The starting design is a 68-residue minibinder that lays its first helix and nearby loops against the transcriptional regulator WhiB from Streptomyces. All structures and binding outcomes here are computed predictions, not measurements.

Target sequence: MTTTLHDLIATTPGLLCATTDPALWFSDYQADRVTAAALCHDCPLLLACRTYGLQTRQEWGVWGGLDLTAVETYCGTERGYLIHTRNGEIACEPCREVHAVVVGERRRRQLEVEHAKGGSPRGYGIHLRMGEDACEACLGAQAAKSAACRARAQQRRERPRVLSVAPDPAEPGSGAPAGVQSLAIAS

Starting binder: MKELELESRRGSLINVKVEDGKIVVKYVSDGEPIVKEFEPNSYFLQMFLLAQFSKEKVEKVEEFIKEA

Co-folded model of the target and the binder:
């Protein structure tokens, strides 16, 4: 005649894990599991819960004040990288390798968007963050942006501060394909 | 829908079924087939699911149970 943990839980009112957020006991965040384990200290079912966790070989969560979480089950995945980081740990080598691939793939997709625009200052920055030379289109877009910024700064120094209502001749207003200025702003 | 099968945190397949007002869970552990029965809305079922699945998958199982 063996009383199960299920039977004990069903007949024991006021268990903190049942009356708070049970996801705290099973959180990806180690700090949450430390908190949950502390809450188990005064649980009337502490030994029964711990025994169940050990005998059934639970590999995740806090059972009877004991954190049985096997974070290494996620190693070699982006989720494993995030778990290490959120726990304040240096990610293991397999997790770091996967994370680098994920970041690289994201950056290449971002470059495809910028290259579809004919290159951009944003694309120039992405090339640099990937540790590669910028393509001609993105380099040209960055150079055009820098030149436009210098030209505007020079124009401000050379003009009186009194506001002129004369139209700016550099802005005819049409969507001309000479939108090099637009590419310099593309971000 | 008579059953739901999801991959656990460890990569094993866990089958969930609603039969005769009970939640029936089937899986393999160390080569042994395991069958567990739970009452609907059991806190013990919730603990079991949270131990086996990410929260996202637990929500899928809970939605399946409500719809069955």
């Amino acid at each position: 005649m063996t009383t199960t943990l299920h039977d004990l839980i069903a007949t024991t009112p006021g268990l903190l894990c049942a009356t708070t957020d049970p996801a705290l006991w099973f959180s990806d965040y180690q700090a949450d599991r430390v908190t949950a384990a502390a809450l188990c200290h005064d649980c009337p079912l502490l030994l029964a819960c711990r025994t169940y966790g050990l005998q059934t070989r639970q590999e995740w969560g806090v059972w009877g004040g004991l954190d049985l979480t096997a974070v290494e089950t996620y190693c070699g995945t982006e989720r494993g990288y995030l778990i290490h980081t959120r726990n304040g740990e240096i990610a293991c080598e397999p997790c770091r390798e996967v994370h680098a691939v994920v970041v690289g793939e994201r950056r290449r997709r971002q470059l495809e968007v910028e290259h579809a625009k004919g290159g951009s200052p944003r694309g120039y920055g992405i090339h640099l963050r990937m540790g590669e030379d910028a393509c001609e289109a993105c380099l040209g877009a960055q150079a055009a942006k820098s030149a436009a910024c210098r030209a505007r700064a020079q124009q401000r120094r050379e003009r009186p501060r009194v506001l002129s209502v004369a139209p700016d001749p550099a802005e005819p207003g049409s969507g001309a394909p000479a939108g090099v200025q637009s590419l310099a702003i593309a971000s | 829908m008579k059953e739901l099968e999801l991959e656990s945190r460890r990569g094993s397949l866990i089958n969930v079924k609603v039969e005769d007002g009970k939640i029936v869970v089937k899986y393999v552990s160390d080569g042994e087939p395991i069958v567990k029965e739970f009452e609907p809305n059991s806190y013990f079922l919730q603990m079991f699911l949270l131990a086996q699945f990410s929260k996202e998958k637990v929500e899928k199982v809970e939605e399946f149970i409500k719809e069955a």

Along the binder's helix, Tyr43 rests against target Ile9, Cys17, Ala18 and Pro22, and Phe44 against target Leu5, His6, Ile9 and Tyr52. Binder Met47, Leu50 and Ala51 continue this largely nonpolar strip toward target Phe26 and Trp63. In the loops, binder Arg9 lies against target Trp60 and Tyr74, while binder Arg10 and Asp30 form salt bridges with target Glu59 and Arg57, respectively. Each variant is made from the running best, initially this design.

## Variant 1: R10Y

Could you tell me whether R10Y improves the binder's predicted affinity?

Result: No, predicted affinity drops. Binder Arg10 pairs with target Glu59, and a neutral tyrosine cannot keep that salt bridge. This is a plausible cause, but the variant cannot be placed reliably, so its contacts are unknown. The starting design remains the running best.

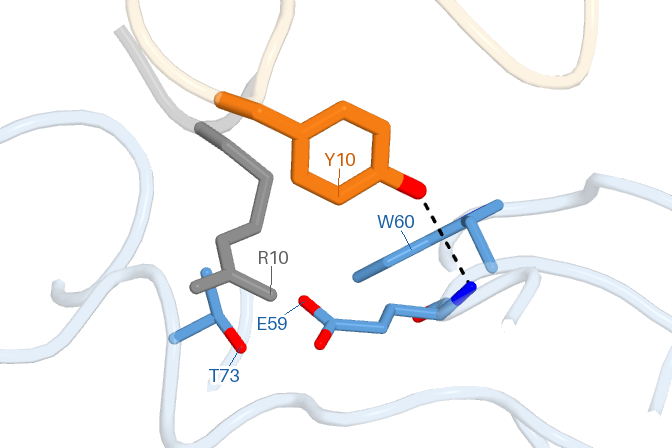
R10Y near target Glu59, Trp60 and Thr73, with the old side chain gray, the new one orange and target residues blue. The close-ups each come from a single predicted structure, whose polar contacts are dashed; the discussion ignores those that don't recur across predictions.

## Variant 2: A51T

Does A51T strengthen the binder's modelled hold on the target?

Result: No, modelled binding gets weaker. Binder Ala51 sets its methyl group against target Phe26 and Trp63, whereas no dependable arrangement emerges with threonine. A larger, more polar side chain may suit these rings poorly, and branching at the beta carbon is unfavorable in a helix. The change is dropped.

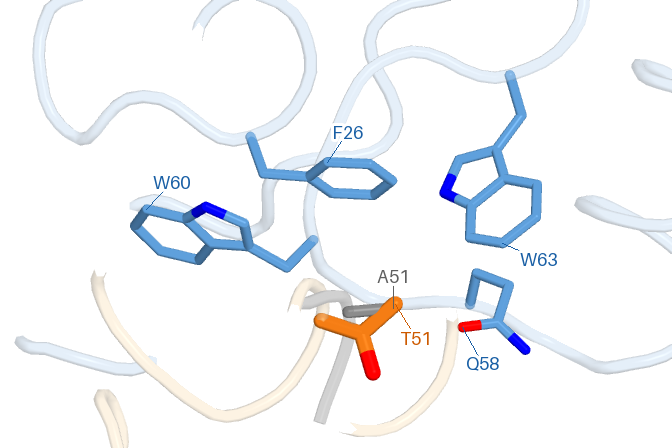
A51T beside target Phe26, Gln58, Trp60 and Trp63.

## Variant 3: I34Q

What does I34Q do to binding?

Result: It strengthens predicted binding. Neither isoleucine nor glutamine at this site on the binder's fourth strand keeps a steady contact with the target. Binder Arg10 newly touches target Thr73, but the contacts do not really explain the gain. I34Q enters the running best.

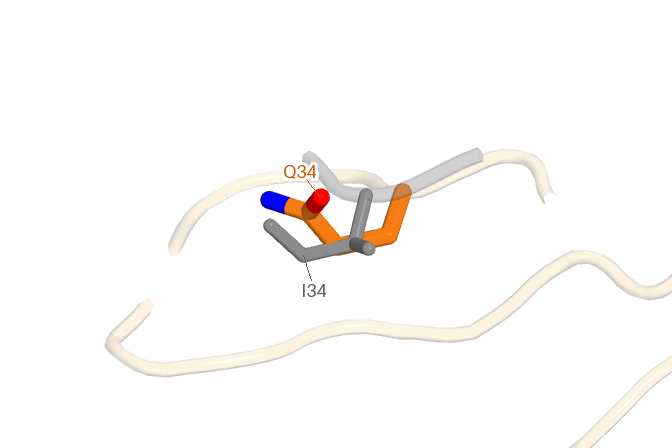
I34Q, with no target residue near enough to draw.

## Variant 4: F44Y and Q46R

Would you say whether F44Y with Q46R improves computed affinity?

Result: No, computed affinity falls. Binder Phe44 touches target Leu5, His6, Ile9 and Tyr52, but Tyr44 keeps only His6. Binder Gln46 just grazes target Pro22, while Arg46 rests on it and forms a salt bridge with Asp21. Lost nonpolar packing may outweigh the new bridge, though the changes are not separated. Neither is kept.

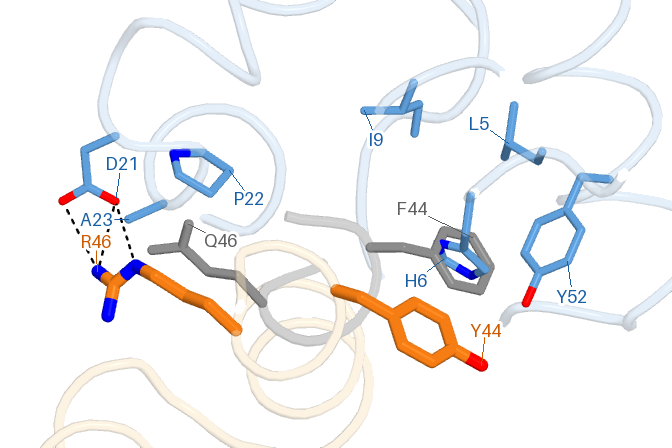
F44Y and Q46R with target Leu5, His6, Ile9, Asp21, Pro22 and Tyr52.

## Variant 5: Y43F and M47S

Do Y43F and M47S tighten the predicted hold?

Result: No, predicted binding gets much weaker. Y43F removes the hydroxyl from binder Tyr43, which hydrogen-bonds to the backbone of target Cys17 and Ala18. M47S shortens the side chain covering target Ile9 and Trp63. The variant finds no convincing position, and either loss could contribute. The running best stands.

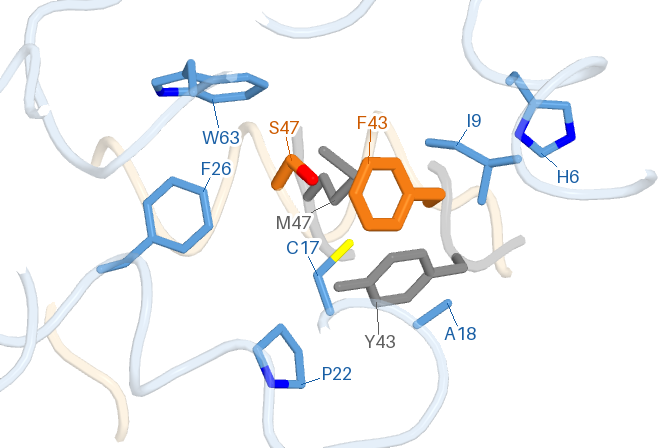
Y43F and M47S near target Ile9, Cys17, Ala18, Pro22 and Trp63.

## Variant 6: R9W

What effect does R9W have on binding?

Result: It weakens modelled binding greatly. Binder Arg9 lies against target Trp60 and Tyr74 and hydrogen-bonds to the latter; with tryptophan, the binder's placement is uncertain. These rings probably favor a flexible, positively charged partner over a bulky, rigid one. Arg9 stays.

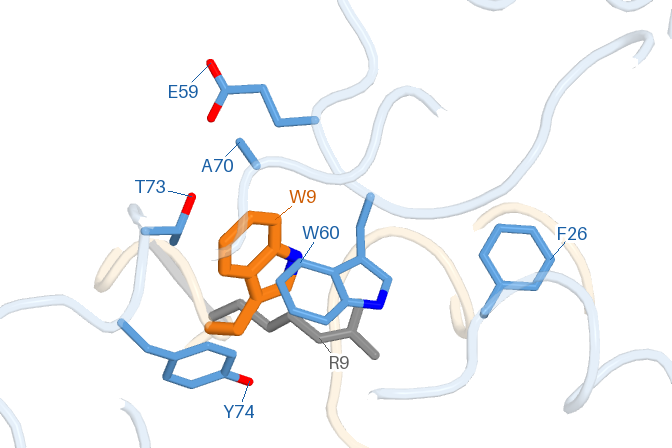
R9W laid onto the earlier design's pose, near target Phe26, Trp60 and Tyr74.

## Variant 7: R9S and Q46F

Can you tell me whether R9S with Q46F raises predicted affinity?

Result: No, predicted affinity drops sharply. Serine is presumably too short to replace binder Arg9 against target Trp60 and Tyr74, while Phe46 adds a large ring where glutamine only skims target Pro22. With no trustworthy complex and both changes made together, the cause stays open. Both are discarded.

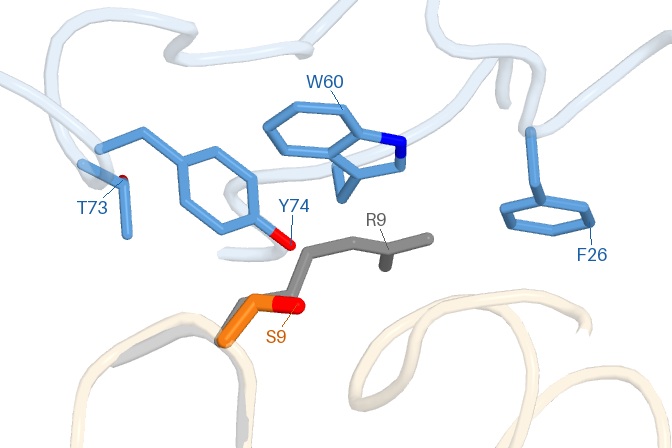
R9S laid onto the earlier design's pose, with target Phe26, Trp60, Thr73 and Tyr74.

## Variant 8: R9Q and L50T

Do R9Q and L50T strengthen the computed grip on the target?

Result: No, computed binding is far weaker. Glutamine removes the binder's positive charge beside target Trp60 and Tyr74. Threonine offers less nonpolar surface than binder Leu50, which covers target Pro22 and Phe26. Both could hurt, but the new contacts cannot be established. The running best is unchanged.

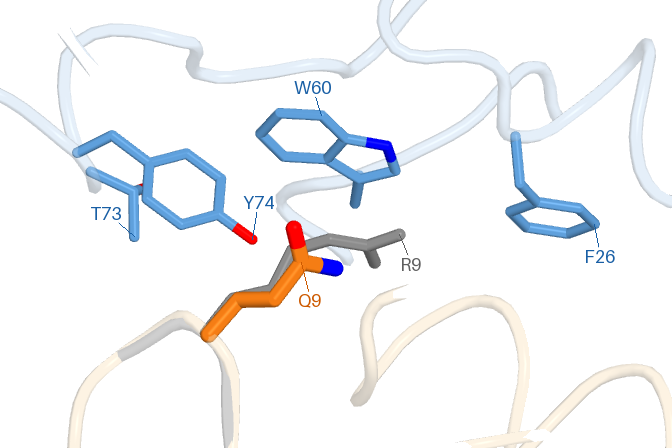
R9Q laid onto the earlier design's pose, beside target Phe26, Trp60, Thr73 and Tyr74.

## Variant 9: Y43G and F44L

What do Y43G and F44L do to binding?

Result: They weaken predicted binding. Binder Leu44 keeps phenylalanine's partners, but Gly43 gives up all of tyrosine's packing and hydrogen bonds, and binder Met47 trades target Ile9 for Phe26. Binder Arg9 also comes near the like-charged target Arg79. The emptied site and glycine's flexibility in a helix are likely costs, although neither change is isolated. Neither goes forward.

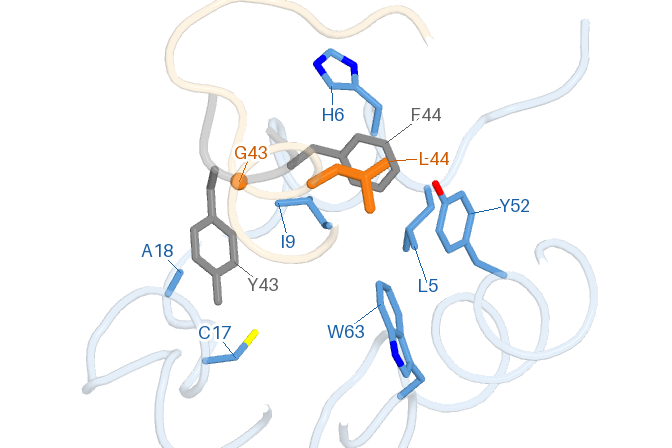
Y43G and F44L with target Leu5, His6, Ile9, Cys17, Ala18 and Tyr52.

## Variant 10: Y43H

Could you say whether Y43H improves modelled affinity?

Result: Yes, modelled affinity improves. Binder His43 still touches target Ile9, Cys17, Ala18 and Pro22, without tyrosine's hydrogen bonds to the backbone, and binder Met47 gains target Phe26. Those bonds therefore seem dispensable, and a smaller ring may let the helix settle better. Y43H joins I34Q in the running best.

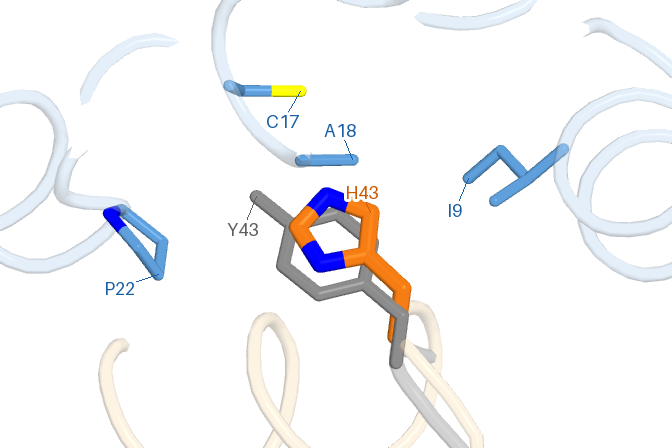
Y43H beside target Ile9, Cys17, Ala18 and Pro22.

## Variant 11: R9M and A51S

Do R9M and A51S give a stronger predicted hold?

Result: No, predicted binding gets weaker. In the running best, binder Arg9 touches target Trp60, and Met9 adds Tyr74 and Arg79. Binder Ser51 keeps alanine's contact with target Phe26, adding Trp63 and a hydrogen bond to Gln58. These extra contacts do not explain the decline; the lost charge or a hydroxyl among aromatic rings might. Both changes are set aside.

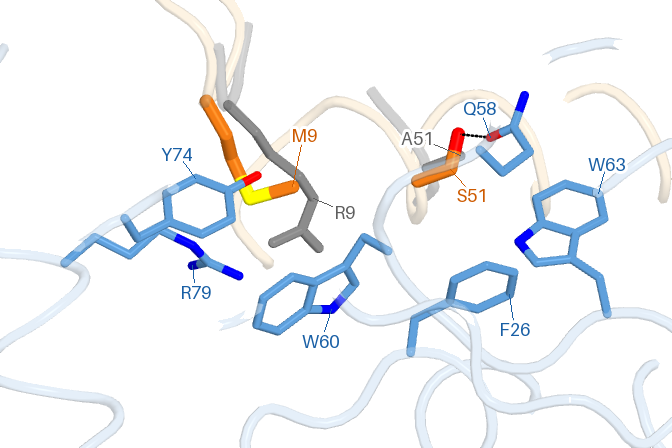
R9M and A51S, with the old binder laid onto the new pose, near target Phe26, Gln58, Trp60, Trp63, Tyr74 and Arg79.

## Variant 12: L50I

How does L50I affect binding?

Result: It weakens computed binding severely. Binder Leu50 lies against target Pro22 and Phe26, but the isoleucine variant has no well-defined place on the target. The two residues match in size and are both nonpolar, so shape is the likely issue: branching next to the backbone may fit this helical site badly. L50I is dropped.

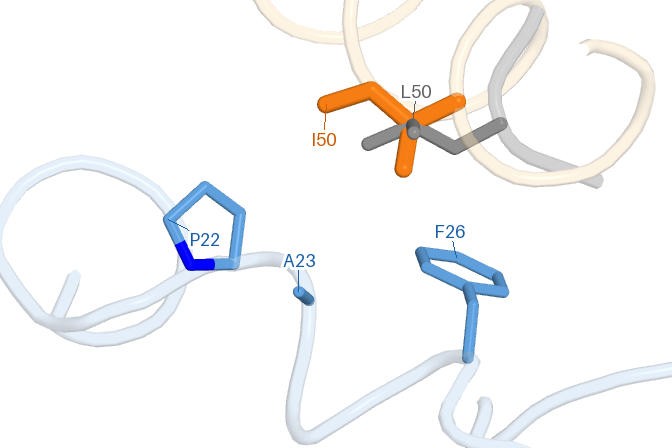
L50I near target Pro22, Ala23 and Phe26.

## Variant 13: K36E and Q46R

Would you tell me whether K36E with Q46R improves predicted affinity?

Result: Yes, predicted affinity rises. On the binder's fourth strand, Lys36 has no lasting target contact, whereas Glu36 hydrogen-bonds to target His6 and Tyr52. Binder Arg46 keeps glutamine's contact with target Pro22 and again bridges to Asp21. New polar links around the nonpolar strip plausibly help, but Q46R also appears in the lower-ranked variant 4, so its own value is uncertain. Both enter the running best.

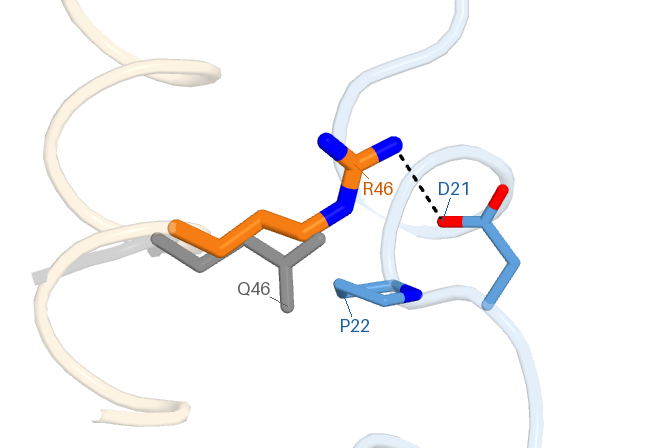
Q46R beside target Asp21 and Pro22.

## Variant 14: D30Y and F44W

Do D30Y and F44W strengthen the modelled hold?

Result: No, modelled binding gets far weaker. Binder Tyr30 still touches target Arg57 but lacks aspartate's salt bridges to Arg57 and Arg79. Binder Trp44 loses the contact that Phe44 now has with target Trp63, and hydrogen bonds from binder Arg9, Ser29 and Glu36 are also lost. The larger rings may shift the interface, with neither singled out. The running best stands.

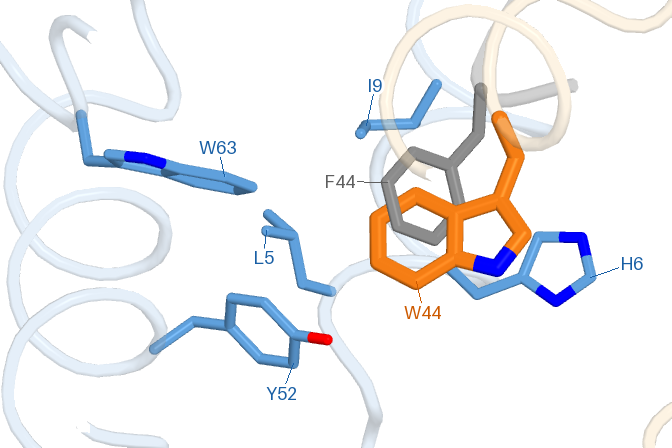
F44W among target Leu5, His6, Ile9, Tyr52 and Trp63.

## Variant 15: S29D

What does S29D do to binding?

Result: It weakens predicted binding. Ser29, on the binder's third strand, hydrogen-bonds to the backbone of target Thr56, while Asp29 instead forms a salt bridge with Arg57. Target His6 gains binder Glu39 but loses its hydrogen bond with Glu36 and its contact with Phe38. The bridge apparently does not repay these losses, and Ser29 stays.

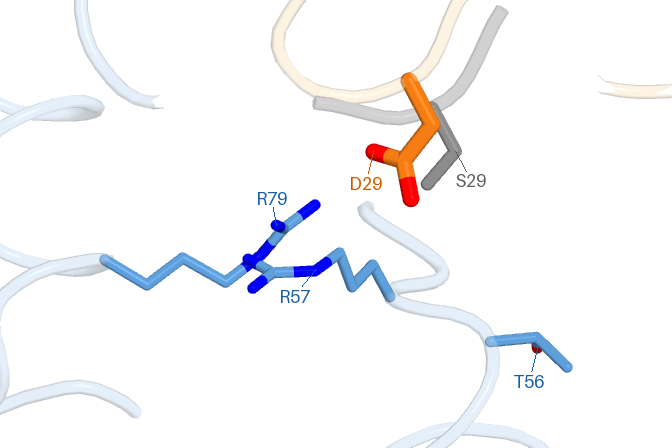
S29D near target Thr56, Arg57 and Arg79.

## Variant 16: D30R and L50F

Can you say whether D30R with L50F improves computed affinity?

Result: Yes, computed affinity improves. Binder Arg30 gives up aspartate's salt bridges but removes a negative charge near target Glu59, and it hydrogen-bonds to the backbone of target Arg57, Gln58, Leu68, Glu72 and Cys75. Arginine's reach and many donors suit such loop carbonyls. Binder Phe50 keeps leucine's contacts with target Pro22 and Phe26 and adds Ala23. Either change may drive the gain, which comes despite binder Arg46 losing its bridge to target Asp21. Both are kept.

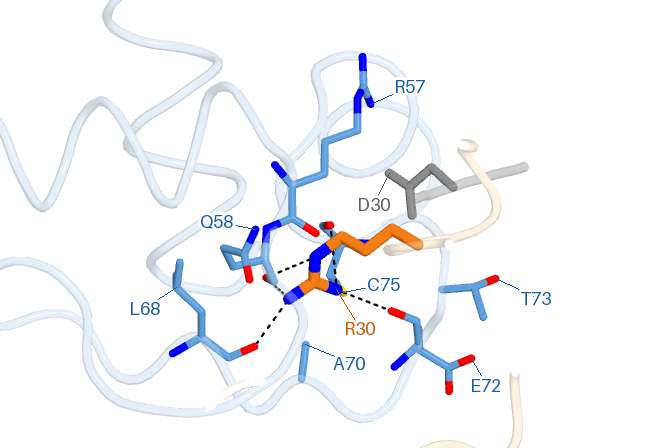
D30R, with the old binder laid onto the new pose, near target Arg57, Gln58, Leu68, Glu72 and Cys75.

## The best design

Variant 16 is the overall best, carrying D30R, I34Q, K36E, Y43H, Q46R and L50F. Its predicted binding is far better than the starting design's, and its interface is modelled with confidence.

Final binder: MKELELESRRGSLINVKVEDGKIVVKYVSRGEPQVEEFEPNSHFLRMFLFAQFSKEKVEKVEEFIKEA

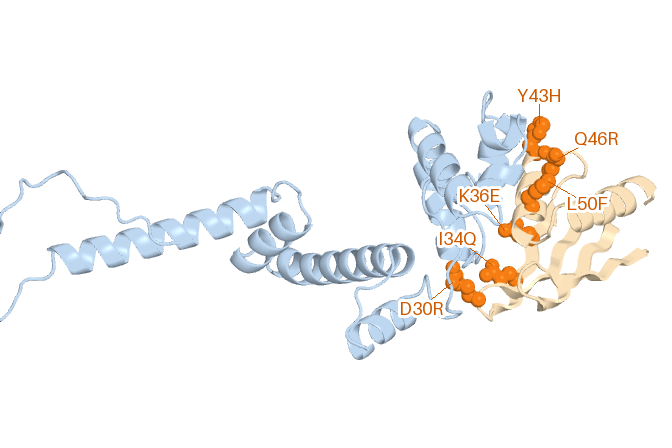
The whole final complex, with the target pale blue, the binder pale orange and side chains that differ from the start as orange spheres.

## What this target wants

The predictions favor a binder helix with a well-fitted, mostly nonpolar face. Binder Phe44 covers target Leu5, His6, Ile9, Tyr52 and Trp63, Met47 and a small Ala51 meet target Phe26 and Trp63, and Phe50 spans target Pro22, Ala23 and Phe26. At binder position 43, compact histidine does better than tyrosine.

Around that face, they favor long polar side chains. Binder Arg9 lies on target Trp60 and pairs with Asp28, while Arg10 and Arg30 donate hydrogen bonds to the target's loop backbone. Binder Gln34 ends up bonded to the backbone of target Thr56, and Glu36 to target His6 and Tyr52. Support for binder Arg30, Glu36, Arg46 and Phe50 comes only from paired changes.

The predictions disfavor every tested replacement of binder Arg9, tyrosine at position 10, aspartate at 29, and beta-branched residues at 50 or 51. Variants that replace Phe44, shorten Met47 or remove the ring at 43 also fare worse, though always alongside another change. An added salt bridge or contact does not ensure better predicted binding, so each is best weighed against the packing and hydrogen bonds it displaces.